Shaping a nanobody against ribosomal protein bS6

A surface that mixes greasy and charged side chains poses a chemical problem: a binder must cover the former without stripping water from the latter and leaving them unpaired. The site on small ribosomal subunit protein bS6 from Caminibacter mediatlanticus was such a surface, with methionines and isoleucines lying among glutamates, arginines and tyrosines. All structures and effects described here were computed, and none came from measurement.

The target sequence was: MSLRHYETMVIVKPTLTDEEKEAIIDNIKKVISDFKGEVVAVDNIGVRELAYPIEKFERGHYYIIYYKAPAEAVIELERQLRYNEEVLRFMTVKYETKKDIKRWEEMAKNV

The starting nanobody was: EVQLVESGGGVVQPGGSLRLSCVASRIAFPIYFLAWYRQTPGNQRDWLATIDLDGSTEYADSVKGRFTVSRDNAKNTVYLQMNSLRPEDTALYYCRDDIRDYWGQGTLVTVSS

The predicted pose of the binder on its target:
Amino acid sequence: MSLRHYETMVIVKPTLTDEEKEAIIDNIKKVISDFKGEVVAVDNIGVRELAYPIEKFERGHYYIIYYKAPAEAVIELERQLRYNEEVLRFMTVKYETKKDIKRWEEMAKNV
Amino acid sequence: EVQLVESGGGVVQPGGSLRLSCVASRIAFPIYFLAWYRQTPGNQRDWLATIDLDGSTEYADSVKGRFTVSRDNAKNTVYLQMNSLRPEDTALYYCRDDIRDYWGQGTLVTVSS
């Protein structure tokens, strides 16, 4: 299996403790590593106002995770995020061209 | 660097329509949430509408039913269709990447007879 370049944006409940947020991030790293992937950077964006409430939350804590993984890792990661009640939303983007991958590398490096 | 450029502003009569564009030029990464704001002199910027990467939308009550936000991901462009314009809609209109906090320079809309 070849490793591809991904980023996943995750919004978690803003009421979580630092330990609870760390556990979510640690689980993301574990899922990726279980499929022989590599998390390159975790951008802890912080709390932002949501433009619309999600599950009655008006704020969320945003992360962007930059990682290399096989497609199977992404499928399992998104499955786990979907069933995690502390995760309000997530979105994944794949970077495919050499130009886009170079941009991905620059963004991950500057985290 | 992310660069957001608004266009489509101008002068229009009350009851008229305008379509604003926000182009995310030279950027190959996602804008997860793109929002439209407007500002009159001496006032805070007011949120108007947001569209996410999947196309889901939300609107401020003041514009619901009159404004429609849409996006064309192939062109890295988000649109704001403004109908039934009123003099109080006169403002400088901005687009913003809500996660990374990038703003455009704005495009002026004047609704006047």
């Amino acid at each position: 299996m070849s490793l591809r370049h991904y980023e996943t944006m995750v919004i978690v409940k803003p009421t979580l403790t630092d330990e609870e947020k760390e556990a979510i991030i640690d689980n993301i790293k574990k899922v990726i590593s279980d499929f022989k992937g590599e998390v390159v950077a975790v951008d802890n964006i912080g709390v932002r106002e949501l433009a619309y409430p999600i599950e009655k939350f008006e704020r969320g804590h945003y992360y962007i995770i930059y990682y290399k993984a096989p497609a199977e890792a992404v499928i399992e990661l998104e499955r786990q995020l979907r069933y995690n009640e502390e995760v309000l939303r997530f979105m994944t983007v794949k970077y495919e061209t050499k130009k886009d991958i170079k941009r991905w590398e620059e963004m991950a490096k500057n985290v | 660097e992310v660069q957001l450029v608004e266009s489509g502003g101008g002068v229009v009569q009350p009851g008229g329509s305008l379509r604003l564009s926000c182009v995310a030029s030279r950027i190959a990464f996602p804008i997860y949430f793109l929002a439209w704001y407007r500002q009159t002199p001496g006032n805070q910027r007011d949120w108007l509408a947001t569209i996410d990467l999947d196309g889901s939308t939300e609107y401020a009550d003041s514009v619901k039913g009159r404004f429609t936000v849409s996006r064309d991901n192939a062109k890295n462009t988000v649109y704001l269709q403004m109908n039934s314009l009123r003099p109080e809609d006169t403002a400088l209109y901005y687009c913003r990447d809500d996660i990374r906090d990038y703003w455009g320079q704005g495009t002026l809309v004047t609704v006047s007879s």

Numbering runs sequentially along each chain and follows no antibody scheme, and residues belong to the nanobody unless assigned to the target. A script chose the swaps, and each design was compared with the current lead, initially the starting nanobody.

Phe29Ala + Glu58Asp + Arg100His was predicted to diminish binding sharply. Phe29 had rested on target Tyr95 and Met107, and Glu58 on target Tyr52, while Arg100 had formed a salt bridge with target Glu7 and a hydrogen bond with target Tyr66. Every replacement was shorter and may have fallen out of reach, but the complex could not be modelled reliably.

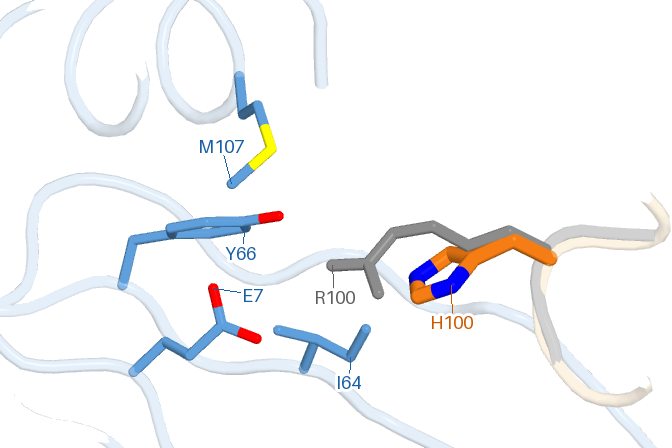
Arg100His overlaid on the earlier pose, with the old side chain gray, the new one orange, and target Glu7, Ile64 and Tyr66 blue. The close-ups each come from a single predicted structure, whose polar contacts are dashed; the discussion ignores those that don't recur across predictions.

Thr50Phe, in CDR2, left predicted binding about the same. The ring kept threonine's contact with target Ala51 and reached target Tyr52, but Asp52 lost its hydrogen bond to that tyrosine and Ile99 left target Ile45. Gains and losses perhaps cancelled, and the swap was dropped.

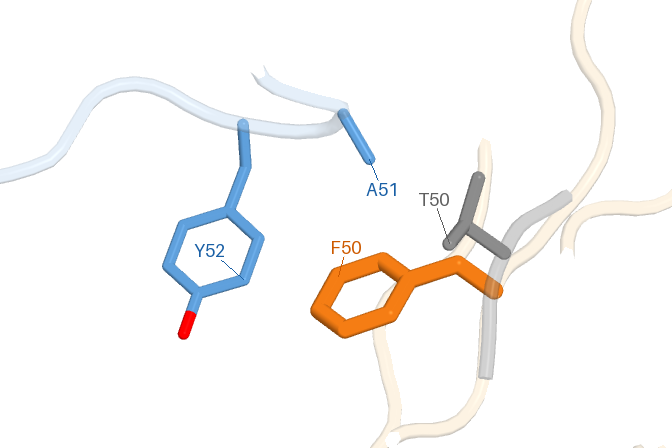
Thr50Phe beside target Ala51 and Tyr52.

Asp98Glu, in CDR3, was predicted to boost binding and became the current lead. Glutamate carries the same charge on a longer arm, but both residues only grazed target Arg48, so the contacts did not explain the gain.

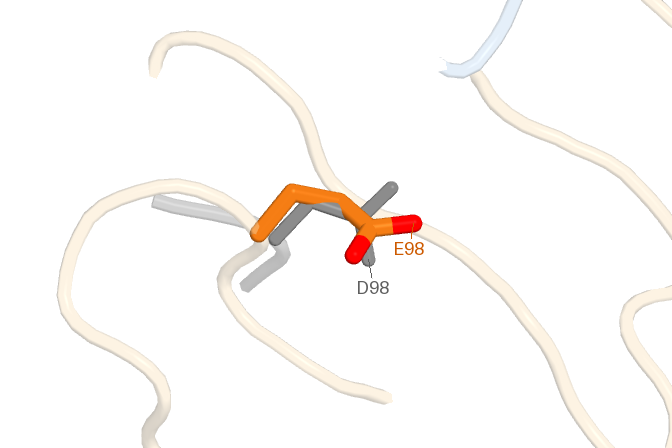
Asp98Glu, with no target residue near enough to draw.

Glu58Lys + Ile99Val + Arg100Tyr brought a predicted boost in binding and was carried forward. Tyr100 traded arginine's polar bonds for packing against target Ile45 and Ile64, nonpolar side chains suited to a ring. Val99 kept the backbone hydrogen bond to target Arg48 and the contact with target Tyr62, though not those with target Met9 and Ile45, and Lys58 stayed on target Tyr52. Trp47, Arg96 and Glu98 also gained contacts along the target's Glu49 to Tyr52 stretch. No single swap could be credited.

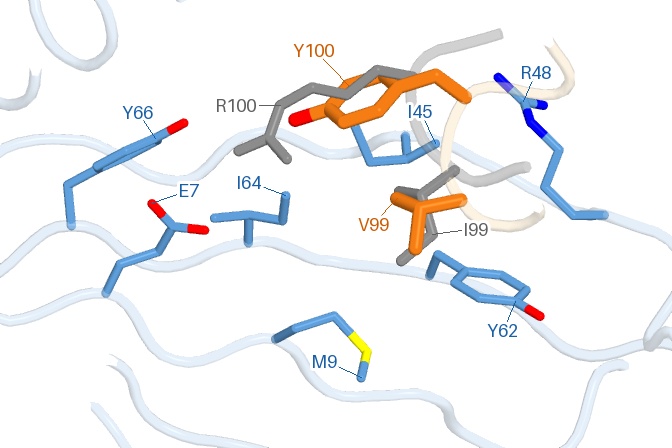
Ile99Val + Arg100Tyr among target Glu7, Ile45, Tyr62 and Ile64.

With Phe33Tyr + Glu98Ser + Tyr100Gln, predicted binding diminished greatly. Phe33, in CDR1, had nestled among target Met9, Ile11, Arg89 and Met91; tyrosine hydrogen-bonded to the arginine but left the nonpolar residues. Ser98 lost glutamate's hydrogen bonds to target Tyr62 and the target's Ala51 backbone, and Gln100 scarcely reached target Ile45 and Ile64.

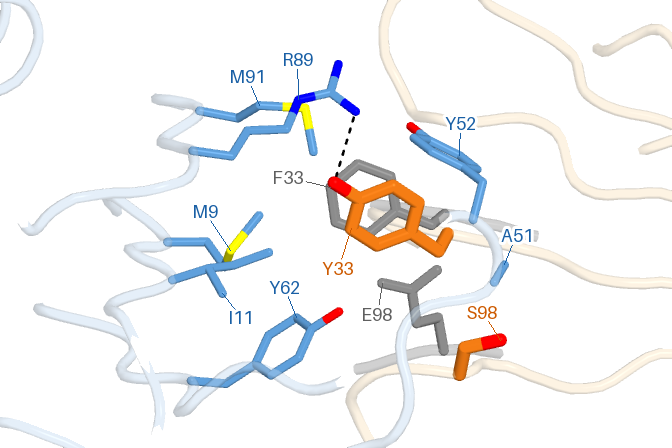
Phe33Tyr + Glu98Ser near target Met9, Ala51, Tyr62 and Arg89.

Phe33Trp + Tyr100Arg was expected to diminish binding severely. Trp33 lay against target Leu50, Ile54 and Arg89, away from the methionines, suggesting that it was too bulky for phenylalanine's place. Arg100 recovered its bonds to target Glu7 and Tyr66, but Trp47 lost target Tyr52 and Arg96 lost the backbone of target Glu49.

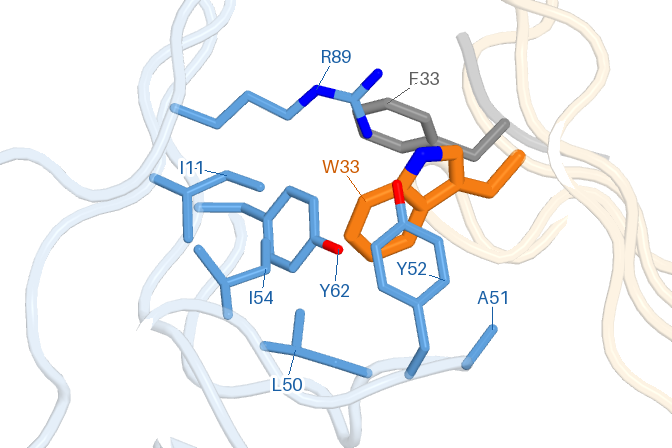
Phe33Trp beside target Leu50, Ile54 and Arg89.

Ala28Ile + Asp54Tyr boosted predicted binding, and both swaps joined the current lead. Where alanine had only brushed target Arg103, Ile28 lay along the target helix at Arg103, Glu106 and Met107, its backbone hydrogen-bonding to the arginine. Tyr54 remained on target Met91 and added a hydrogen bond to the backbone of target Thr92. The greater reach of either residue could have helped.

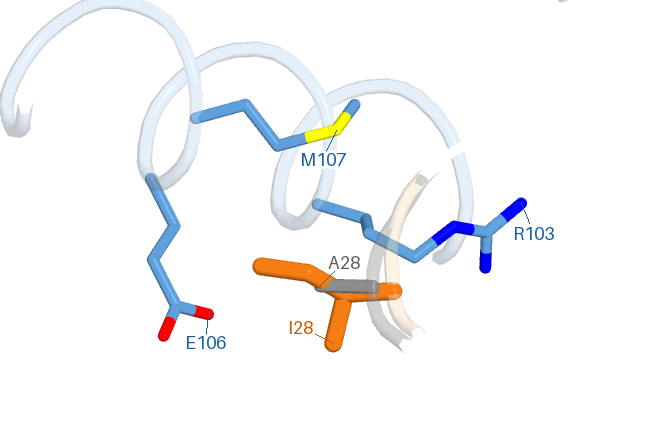
Ala28Ile against target Arg103, Glu106 and Met107.

Modelled binding diminished steeply with Ile28Tyr + Tyr54Phe + Tyr100Arg. Tyr28 gave up most of the contact with the target helix, Phe54 lacked the hydroxyl and lost the bond to target Thr92, and Arg100 left target Ile45 without finding a firm partner.

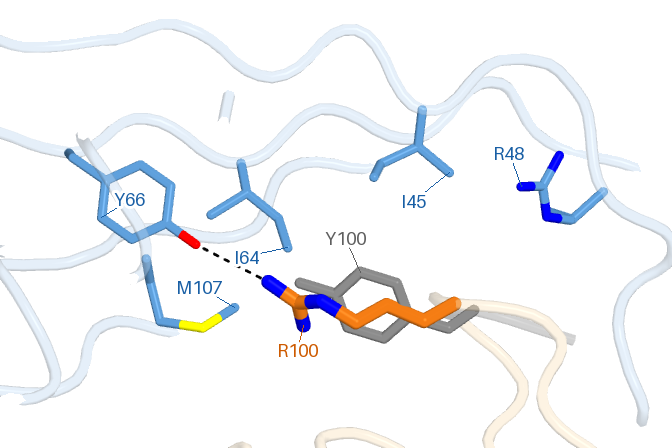
Tyr100Arg near target Ile45, Ile64 and Tyr66.

Tyr54Asp + Lys58Arg + Glu98Asp was predicted to diminish binding greatly. Asp54 lost the bond to target Thr92, and Arg58 brought its positive charge close to target Arg89, probably a repulsive pairing. The shorter Asp98 bonded to the backbone of target Ala51 but lost the packing on target Leu50 and the hydrogen bond to target Tyr62.

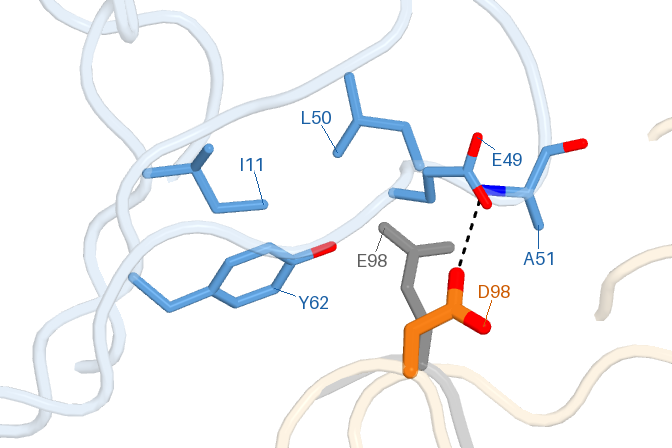
Glu98Asp beside target Leu50, Ala51 and Tyr62.

For Lys58Tyr + Glu98Leu + Val99Tyr, the prediction was much diminished binding. No dependable pose emerged to show why. Leucine could not reproduce glutamate's hydrogen bond to target Tyr62, and Tyr99 may have crowded the spot where valine had met that same ring.

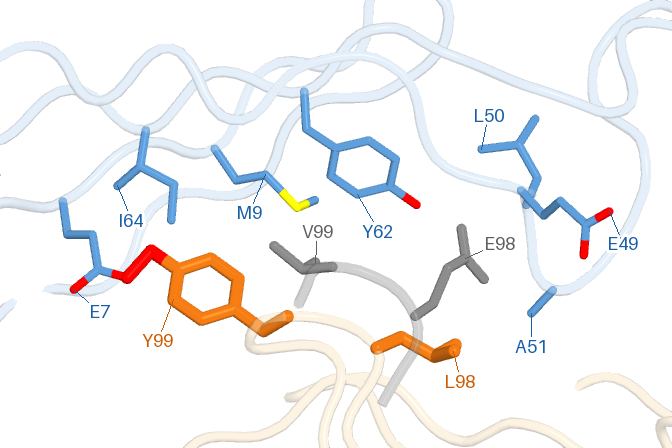
Val99Tyr + Glu98Leu near target Met9, Leu50 and Tyr62.

Tyr32Gln + Phe33Trp + Tyr100Asp strongly diminished computed binding and left the nanobody's placement uncertain. Tyr32 had hydrogen-bonded to target Glu7 while covering target Met9, Ile64, Met91 and Val93. Glutamine would probably cover that patch poorly, and aspartate would offer target Ile45 a charge in place of a ring.

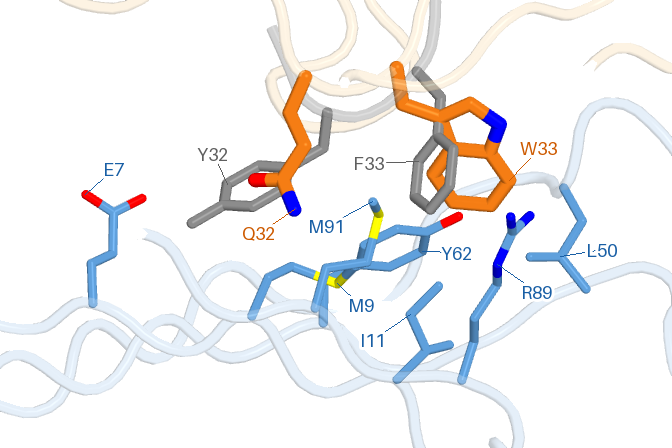
Tyr32Gln + Phe33Trp overlaid on the earlier pose, with target Glu7, Met9 and Met91.

Ile28Pro + Phe29Tyr + Tyr100Arg was predicted to diminish binding. Pro28 and Tyr29 both met target Met107, but the backbone bond from position 28 to target Arg103 disappeared. Arg100 exchanged target Ile45 for a salt bridge with target Asp43, which apparently did not offset the losses.

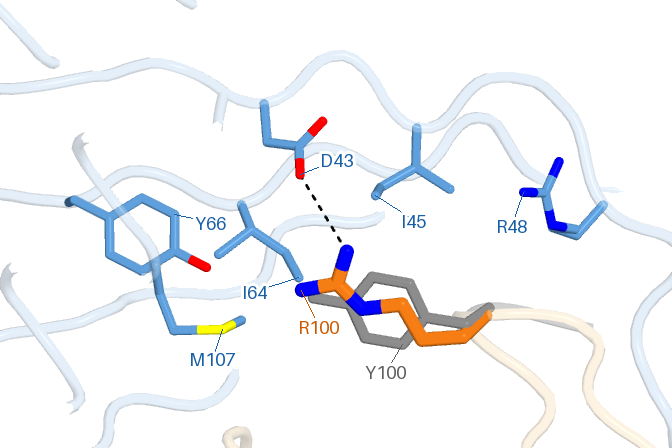
Tyr100Arg near target Asp43, Ile45 and Ile64.

Phe33Gln alone diminished predicted binding by a wide margin. Glutamine abandoned target Met9, Ile11, Arg89 and Met91 to hydrogen-bond with the target backbone at Glu49 and Ala51. The nanobody shifted, and Ile28 lost much of its hold on the helix. This isolated swap suggested that new polar bonds could not replace the phenyl ring's nonpolar packing.

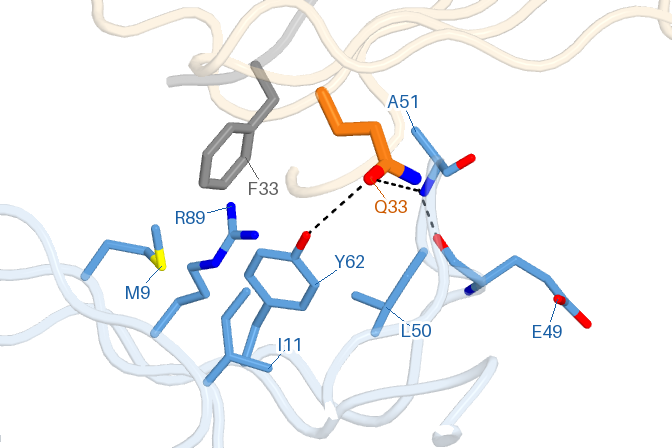
Phe33Gln among target Met9, Ile11, Glu49 and Ala51.

Tyr32Leu + Tyr100Asn + Asp101Glu was expected to diminish binding heavily. The design removed the rings over the target's methionines and Ile45, and lengthened the residue resting on target Arg48. Lost aromatic packing was a plausible cause, although there was no trustworthy pose to confirm it.

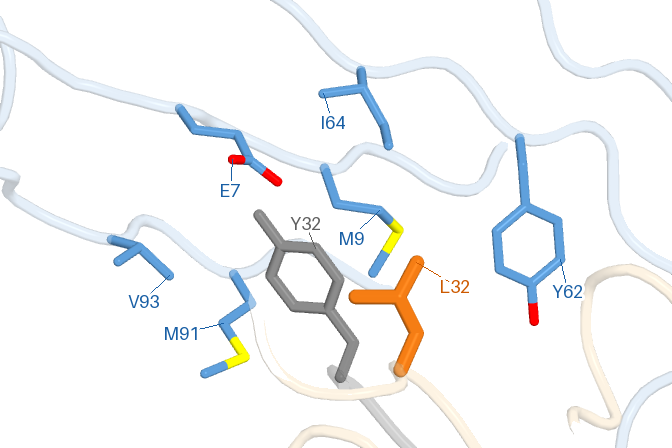
Tyr32Leu near target Glu7, Met9, Met91 and Val93.

After Tyr32Asp + Phe33Leu + Asp101Ala, predicted binding was greatly diminished, again without a reliable complex. The adjacent rings covering target Met9 and Met91 were gone, and Asp32 could have been repelled by target Glu7.

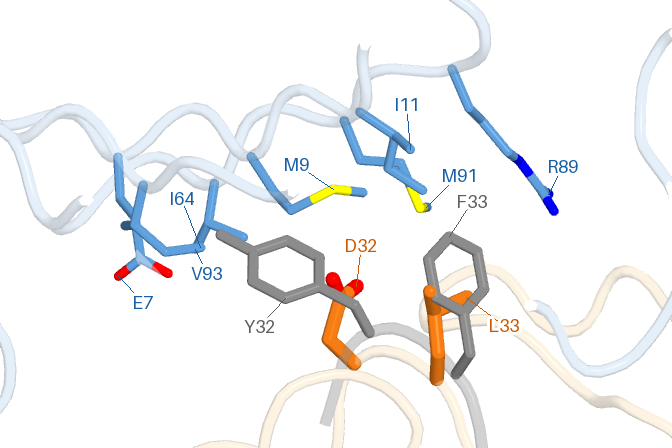
Tyr32Asp + Phe33Leu overlaid on the earlier pose, with target Glu7, Met9 and Met91.

Phe33Val + Val99Ile + Asp101His sharply diminished modelled binding. Ile99 added contact with target Ile45, but Val33 met target Tyr62 instead of phenylalanine's partners, and His101 only skimmed target Arg48. As with Gln33, the nanobody moved and Ile28 lost helix contacts, consistent with Phe33 helping to set the orientation.

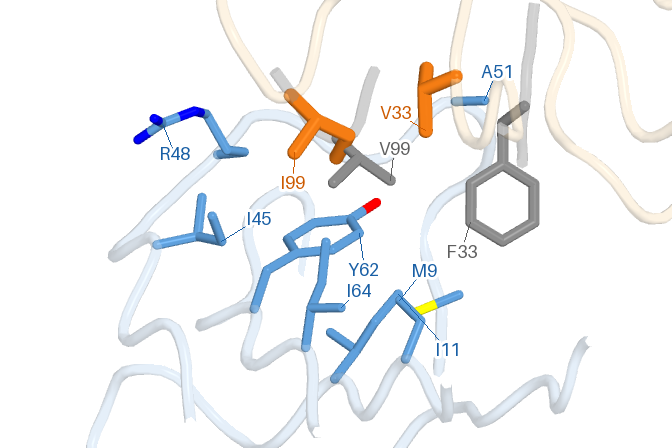
Val99Ile + Phe33Val among target Met9, Ile45 and Tyr62.

Phe29Pro + Pro30Thr + Leu53Ile was predicted to diminish binding. Thr30 replaced proline's packing on target Glu7 and Val93 with hydrogen bonds to target Glu7 and Tyr95, and Ile28 lost target Glu106. The other swaps changed little, and the contacts gave no clear cause.

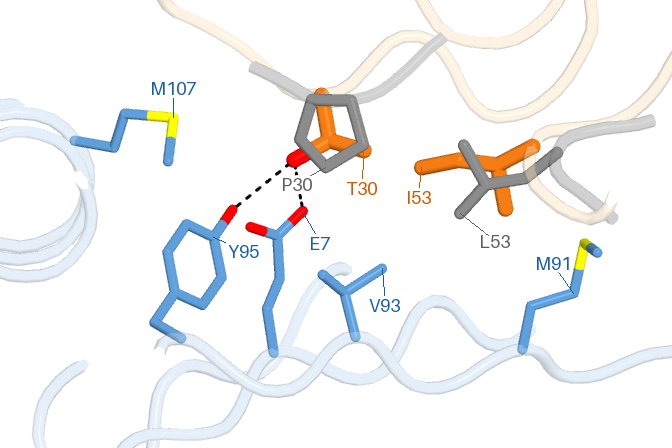
Pro30Thr + Leu53Ile near target Glu7, Met91, Val93 and Tyr95.

Pro30Asn + Tyr32Trp + Leu53Phe was predicted to boost binding and was kept. Trp32 lost the hydrogen bond to target Glu7 but laid a broader ring over the same residues, while Phe53 met target Val93 rather than target Met91. Asn30 made only glancing contacts. Beside it, Phe29 gained a backbone bond to target Arg103 and packing on target Met107 and Asn110, as Ile28 relinquished target Glu106 and Met107. Wider nonpolar coverage, a resettled CDR1 or both may have been responsible.

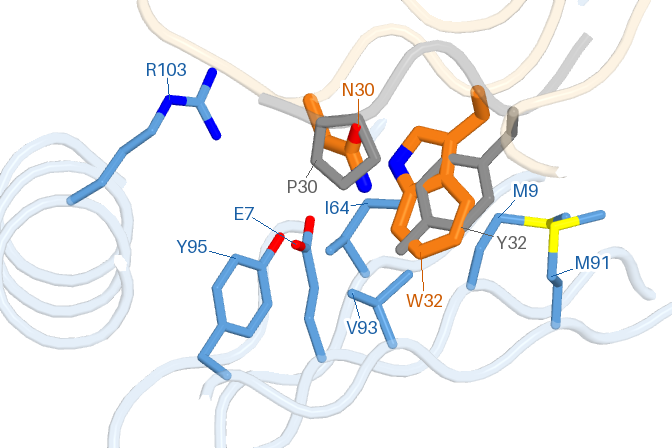
Tyr32Trp + Pro30Asn among target Glu7, Met9, Met91, Val93 and Arg103.

This design was the best overall, with predicted binding far better than at the start. It carried Ala28Ile + Pro30Asn + Tyr32Trp + Leu53Phe + Asp54Tyr + Glu58Lys + Asp98Glu + Ile99Val + Arg100Tyr.

Its sequence was: EVQLVESGGGVVQPGGSLRLSCVASRIIFNIWFLAWYRQTPGNQRDWLATIDFYGSTKYADSVKGRFTVSRDNAKNTVYLQMNSLRPEDTALYYCRDEVYDYWGQGTLVTVSS

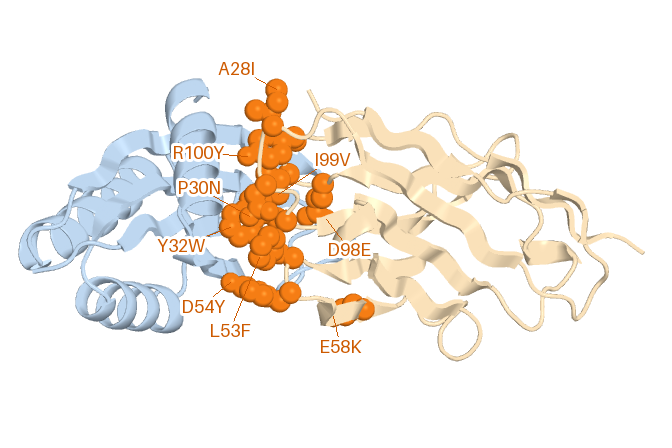
The final complex, with the target pale blue, the nanobody pale orange and side chains changed from the start as orange spheres.

The predictions favored an aromatic core over the target's Met9 and Met91, with a large ring at nanobody position 32 and phenylalanine at 33. Around it they favored Ile28 and Phe29 at the target helix, Phe53 on target Val93, Tyr54 bonded to the target backbone, a compact Val99, and Tyr100 on target Ile45, although most of these preferences rested on combined swaps. Charged residues fitted where they had partners, as with Asp52 at target Arg89 and Glu98 at target Ala51 and Tyr62. The predictions disfavored designs that replaced Phe33, removed the ring at 32, returned arginine to 100 or put arginine at 58 near target Arg89. New hydrogen bonds or salt bridges generally did not make up for lost nonpolar packing.